# Side-chain swaps in a nanobody against a polyketide cyclase/dehydrase

A helical methionine stands out at this site on a polyketide cyclase/dehydrase from Pseudomonadota, offering a flexible, greasy side chain near an acidic loop. The structures below were modelled, and every gain, loss or lack of effect was estimated by computer rather than measured.

Target sequence: MLAFPVGCSRAKLAFRNPRLLRQQGKIMWTHEESIETSAAPARIWQLFADVQGWKKWNKGIDNIQIHGPFSDGTTFTMQPPGEDVFTTTLIDVRENQGFTDETIIDGTRVLVHHKIVPLASGGSKIIYSTEITGPAAADFGPMVTADFPDVLSALKNIAELS

Starting nanobody: EVQLVESGGGVVQPGRSLRLSCAASGFTISDYSMHWVRQAPGKGLEWIGNIIKGGNTQYNPSLKSLVTISRDDSTNTLYLQMNSLRAEDTAIYYCARSSSILTLFRDELTSWGKGTLVTVSS

Folding the sequences together gives this model.
């Protein structure tokens, strides 16, 4: 018998993937995108460290607020267009090399790594990758990373402006 | 009160196209990010895509060539166009309002429809 009652708790149960829950050990979903730019690593870092400025080039952000310095342990809140606000934590901030944000919701852990790799040309390779662990990792991985190509392209464009 | 009602499901032959509707009431659809999600029998949820405030769309890369999401603000209705349907597209299809990528699992999501069943059968 289908158990789709009117209400939040039954709809939440309908979203679970029973095949993933029967696996032994942690469920992990990963994905990576990258782009190359003529912009130097320090220029990319400047754009990363200016968290309040991300909404100027990232169309996936309506509102953003960092709650402290751009360093490990600092949280920021972010609101995508027409969606609820969420809070994430900076956990691996390395000047001119990148940073990671960590979001935990209902037993699912989402890491988004933002890496800067110097190129011999003097430019950079920018790598966005994600690791998602938890019972819904494979179900929602594509949703978490769907905008990575567009965001990377926008970052390249603003970084290359004089 | 917020309501989402999906319609347009049914039995369809492989290779055919189908358009699903999601009639929204109690809120203005263009103010929110609206999502389509499906669940095949015995499988987990699969995010199809969304249309955000401002009208841009994003899609699951595995489905991008097969689906189109649109909305009609004058009728407050969200649409999912599906082309070249296959047996593996058999699923219950849901629409959802303003779920962020990280809040779809919250108990307080009253903004989901009950779903509409699509069966692709030869």
């Amino acid at each position: 018998m289908l158990a789709f009652p009117v209400g939040c708790s039954r709809a939440k149960l309908a979203f679970r993937n029973p095949r993933l829950l029967r696996q032994q050990g942690k469920i992990m979903w990963t994905h990576e995108e990258s782009i190359e730019t003529s912009a130097a690593p320090a220029r990319i870092w400047q754009l990363f460290a200016d968290v309040q400025g991300w909404k100027k080039w990232n169309k996936g952000i309506d509102n953003i607020q960092i709650h402290g310095p751009f360093s490990d342990g600092t949280t920021f809140t972010m609101q995508p267009p027409g969606e609820d606000v969420f809070t994430t934590t900076l956990i691996d901030v390395r000047e001119n090399q990148g940073f990671t944000d960590e979001t935990i919701i209902d037993g699912t852990r989402v890491l988004v790594h933002h890496k800067i790799v110097p190129l011999a040309s003097g430019g950079s390779k920018i790598i966005y990758s994600t690791e998602i662990t938890g019972p819904a990792a494979a179900d929602f991985g594509p949703m978490v990373t769907a905008d990575f190509p567009d965001v990377l392209s926008a970052l390249k464009n603003i970084a290359e402006l004089s | 009160e917020v309501q989402l009602v999906e319609s347009g499901g049914g039995v369809v032959q492989p290779g055919r196209s189908l358009r699903l509707s999601c009639a929204a009431s109690g809120f203005t659809i263009s103010d929110y990010s609206m999502h389509w999600v499906r669940q095949a029998p015995g499988k987990g949820l699969e995010w199809i895509g969304n249309i955000i405030k401002g009208g841009n769309t994003q899609y699951n890369p595995s489905l991008k060539s097969l689906v189109t999401i649109s909305r009609d603000d004058s009728t407050n209705t969200l649409y999912l166009q599906m082309n070249s349907l296959r047996a593996e597209d058999t699923a219950i299809y849901y629409c959802a309002r303003s779920s962020s990528i990280l809040t779809l699992f919250r108990d307080e999501l009253t903004s989901w429809g009950k779903g509409t069943l699509v069966t692709v059968s030869s």

Numbering runs sequentially along each chain, not by an antibody scheme. That methionine, target Met143, initially met the binder's framework Trp47 and CDR3 residues Ile101 and Leu104. The target loop from Pro81 to Asp84 faced all three CDRs. Each round started from the best design so far, called the baseline.

## Round 1: N56I

The CDR2 swap N56I was expected to make a much weaker binder. Asn56 had only grazed target Lys59, yet the variant could not be placed reliably on the target. So faint a contact does not explain so large a loss, and the swap was dropped.

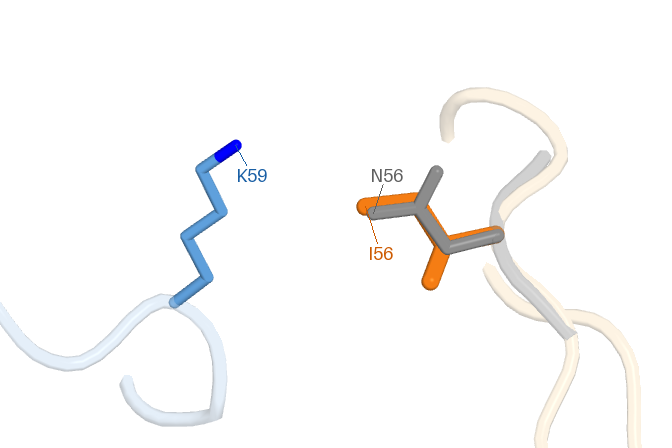
N56I laid onto the earlier pose near target Lys59, with the old side chain gray, the new one orange and the target blue. These views use one predicted model apiece and draw its polar contacts as dashes; a bond that most other predictions lack is treated as absent in the text.

## Round 2: L109K

With L109K in CDR3, the design was expected to be a stronger binder, and it became the baseline. Neither leucine nor lysine touched the target steadily. The pose shifted, costing binder Ser33 its backbone hydrogen bond with target Gly82 and binder Tyr94 its contact with target Phe4. These changes leave the gain unexplained.

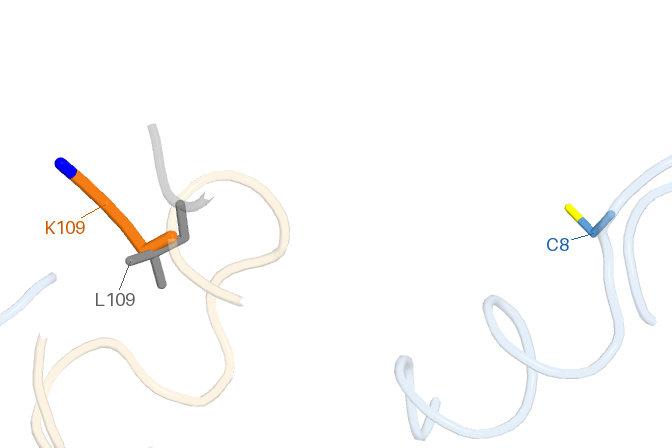
L109K, shown with target Cys8.

## Round 3: K53I

A weaker binder was predicted for K53I in CDR2, so lysine stayed. Lys53 had rested against target Pro81 and Gly82, whereas isoleucine reached only Gly82. Binder Lys109 gained a salt bridge to target Asp84, evidently without compensating. A long, unbranched side chain may suit this loop better.

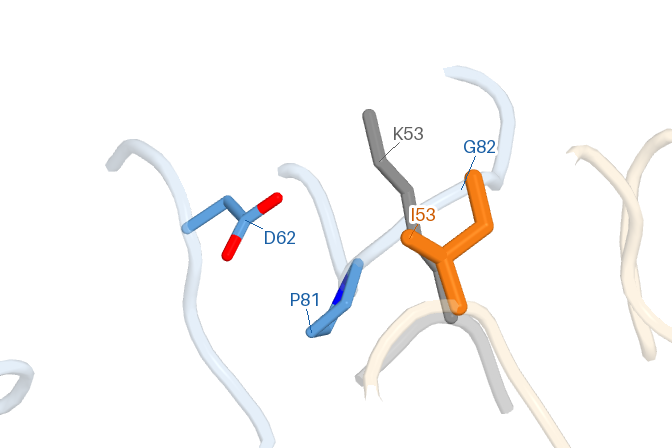
K53I with target Asp62, Pro81 and Gly82.

## Round 4: S99H

S99H in CDR3 left predicted binding about the same and was not kept. Histidine lost serine's side-chain hydrogen bond to target Asp84 but preserved the bond between their backbones, which may have mattered more.

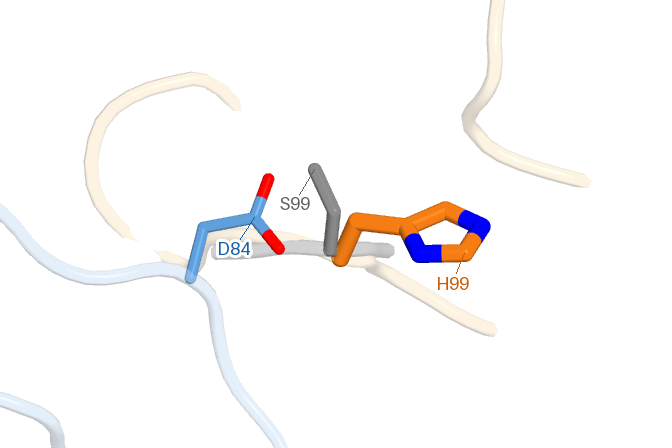
S99H beside target Asp84.

## Round 5: S33Y

The CDR1 variant S33Y was expected to be a weaker binder and was set aside. Ser33 had nestled against target Glu83 and hydrogen-bonded to it. Tyrosine instead lay against target Pro81 and Gly82, bonding to the proline's backbone. Binder Lys53 lost both those residues, and binder Ser99 lost its backbone bond to target Asp84. The ring probably crowded its neighbours off the loop.

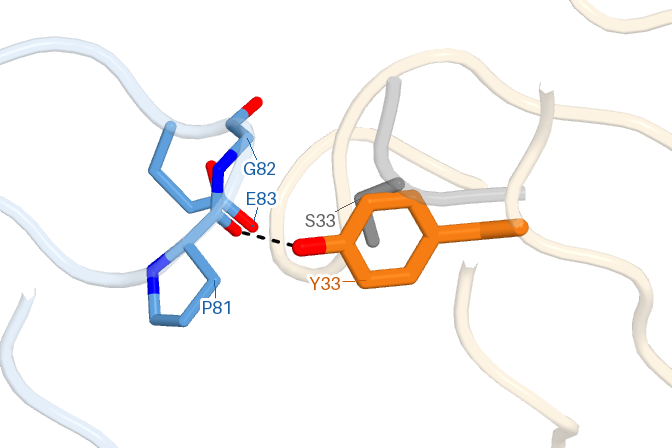
S33Y with target Pro81, Gly82 and Glu83.

## Round 6: Y32F and K53L

Together, Y32F in CDR1 and K53L in CDR2 gave a predicted weaker binder, and neither was retained. Phe32 lost tyrosine's slight touch on target Gly82, while Leu53 still met target Pro81 and Gly82. Losing the hydroxyl or the charge could have mattered, but the contacts do not settle which.

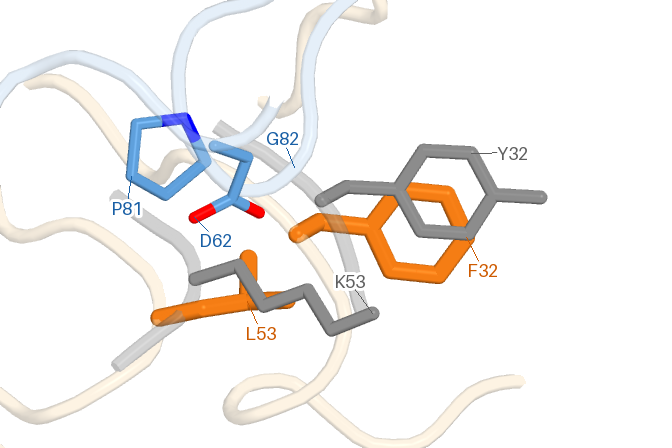
Y32F and K53L with target Asp62, Pro81 and Gly82.

## Round 7: R106H

The design carrying R106H in CDR3 was expected to bind about as well as the baseline, which stood. Binder Arg106 had formed a salt bridge with target Asp106, which histidine merely brushed. That bridge apparently added little, as is common when water competes for charged groups.

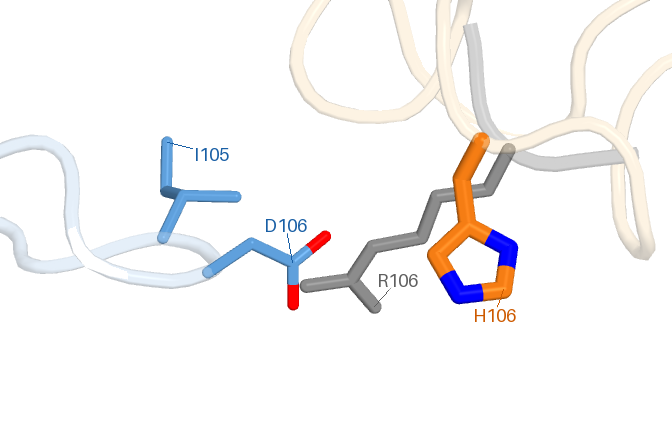
R106H near target Ile105 and Asp106.

## Round 8: D31R and I52G

Pairing D31R in CDR1 with I52G in CDR2 was expected to yield a weaker binder, and both were discarded. Arg31 lost aspartate's marginal contact with target Gly82, and Gly52 had no side chain to cover target Pro81. Binder Lys53 also left Pro81, while binder Ser33 released target Glu83, which binder Ser100 now touched. Uncovering the proline is a plausible cause, though neither swap was tested alone.

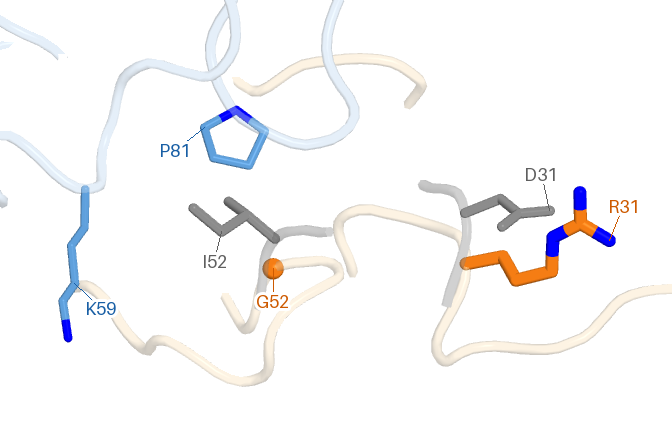
D31R and I52G with target Lys59 and Pro81.

## Round 9: Q58Y and S99R

Q58Y in CDR2 and S99R in CDR3 were expected to make a stronger binder, and both entered the baseline. Gln58 had touched target Asp147, and the broader tyrosine also covered Ala146 on that helix. Arg99 kept the backbone bond to target Asp84, lay along that residue and replaced serine's hydrogen bond with a salt bridge. Either swap, or both, could account for the gain.

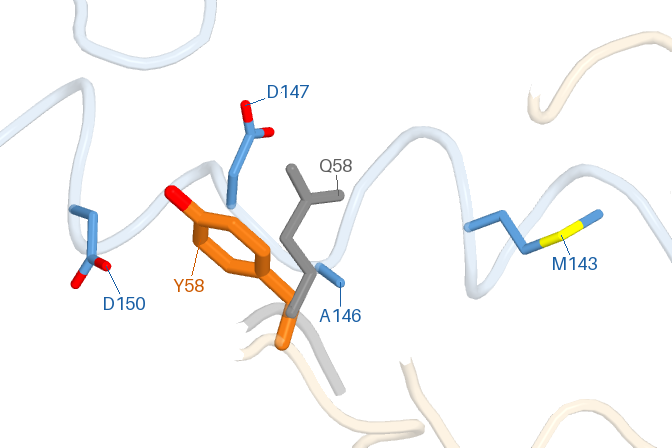
Q58Y with target Met143, Ala146, Asp147 and Asp150.

## Round 10: I101Y

No real change in binding was predicted for I101Y in CDR3, so isoleucine remained. Tyrosine preserved the backbone hydrogen bond to target Glu83 and the contacts with Glu83 and Met143, and it also reached target Val144. The position seemed to tolerate extra bulk without rewarding it.

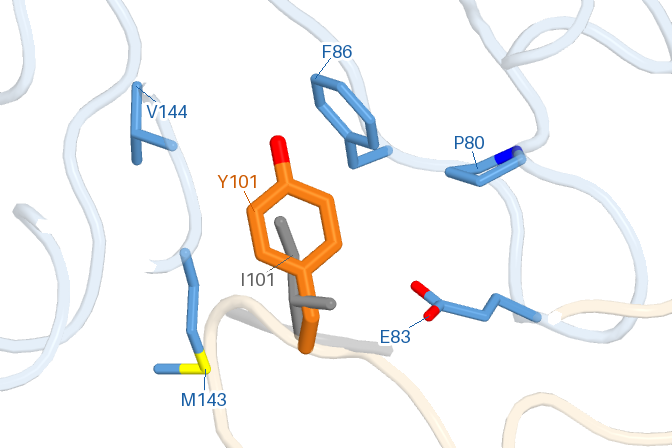
I101Y among target Pro80, Glu83, Phe86, Met143 and Val144.

## Round 11: S33Q

A much weaker binder was expected from S33Q in CDR1, which was rejected. In this baseline Ser33 simply sat against target Glu83, and glutamine traded that fit for a hydrogen bond as the pose moved. The contacts hardly explain the size of the loss, but alongside S33Y it suggests a preference for a small residue.

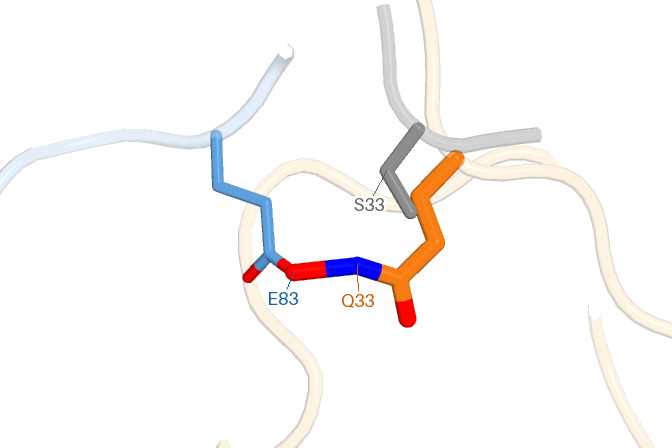
S33Q beside target Glu83.

## Round 12: Y58R and R99T

Combining Y58R in CDR2 with R99T in CDR3 left expected binding roughly level, and the baseline was unchanged. Arg58 kept target Asp147 but lost Ala146. Thr99 held the backbone bond to target Asp84, with a hydrogen bond replacing the salt bridge. The swaps may have offset each other, or both may have been tolerated.

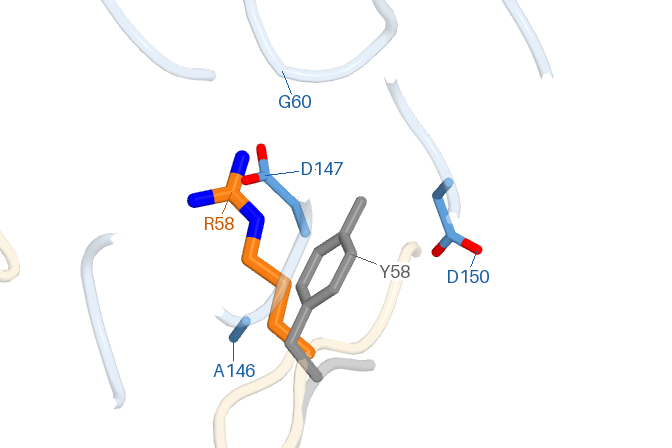
Y58R with target Gly60, Ala146, Asp147 and Asp150.

## Round 13: T103R

T103R in CDR3 was expected to produce a much stronger binder and was carried forward. Threonine had made no lasting contact, whereas arginine lay against target Ile105 and formed a salt bridge with target Asp106. Its hydrocarbon stem and charged tip probably suited this adjacent greasy and acidic pair. Binder Leu102 also left target Phe86 and gained Phe140, Met143 and Val144 on the helix, which may have contributed.

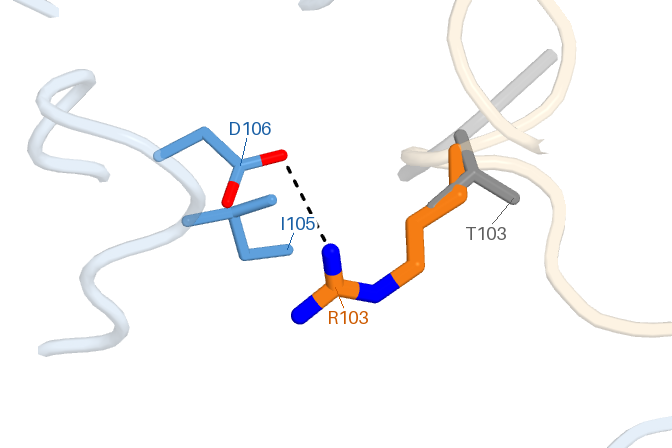
T103R with target Ile105 and Asp106.

## Round 14: R99N and F105H

With R99N and F105H, both in CDR3, the design was expected to be a much weaker binder, and neither was adopted. Asn99 only skimmed target Glu83 and Asp84, losing the backbone bond and the salt bridge. His105 gave up phenylalanine's contacts with target Asp139 and Met143.

Binder Pro61, Ile101 and Leu102 also lost their packing against target Pro142, Glu83 and Met143, respectively, although new contacts formed elsewhere. Loosening the hold on both loop and helix probably caused the drop, but the blame cannot be divided between the swaps.

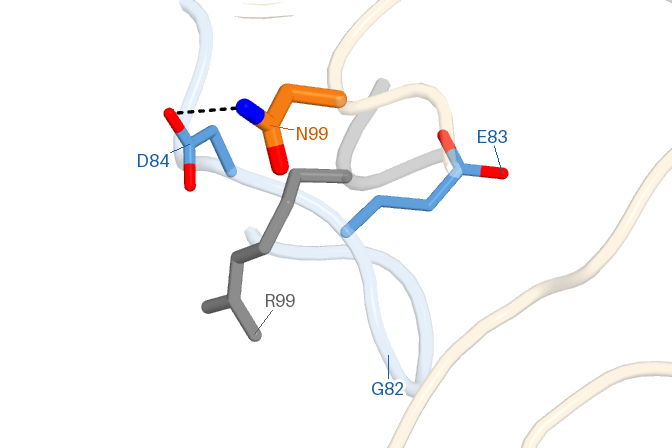
R99N with target Gly82, Glu83 and Asp84.

## Round 15: R106F

The CDR3 swap R106F was predicted to make neither a stronger nor a weaker binder and was not kept. Binder Arg106 by now only brushed target Ile105, Asp106 and Ala136. Phenylalanine settled against target Ala136 and Phe140, and its lack of effect, like histidine's, suggests a permissive position.

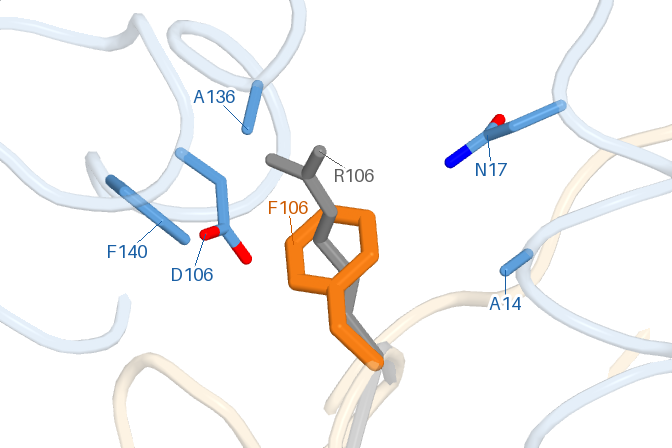
R106F, with the old binder laid onto the new pose, near target Ala14, Asn17, Asp106, Ala136 and Phe140.

## The resulting design

The best design came from round 13 and carried Q58Y, S99R, T103R and L109K. It was expected to be a much stronger binder than the start, and its interface was modelled with confidence.

Final sequence: EVQLVESGGGVVQPGRSLRLSCAASGFTISDYSMHWVRQAPGKGLEWIGNIIKGGNTYYNPSLKSLVTISRDDSTNTLYLQMNSLRAEDTAIYYCARSRSILRLFRDEKTSWGKGTLVTVSS

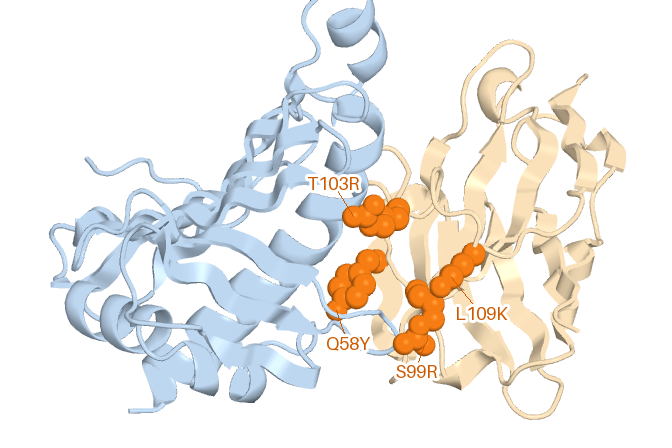
The whole final complex, with the target pale blue, the binder pale orange and side chains that differ from the start as orange spheres.

## What this target wants from a binder

The predictions favor hydrophobic cover for target Met143 and its helix, supplied by binder Trp47, Ile101, Leu102, Leu104 and Phe105. Their clearest single preference is arginine at binder position 103, spanning target Ile105 and Asp106. They also favor binder Tyr58 with Arg99, although arginine and threonine at those positions did about as well. At position 99, keeping the backbone bond to target Asp84 appears more important than any particular side chain. Binder Lys109 is preferred to leucine for reasons the contacts do not reveal.

Against target Pro81 to Glu83, the models favor a small Ser33, a hydrophobic Ile52 and a long Lys53 on the binder. They argue against enlarging position 33 or putting branched hydrophobic residues at 53. On the evidence of paired swaps only, they also discourage glycine at 52, asparagine at 99 and histidine at 105. Binder positions 101 and 106 accepted aromatic replacements, but the added contacts brought no predicted gain.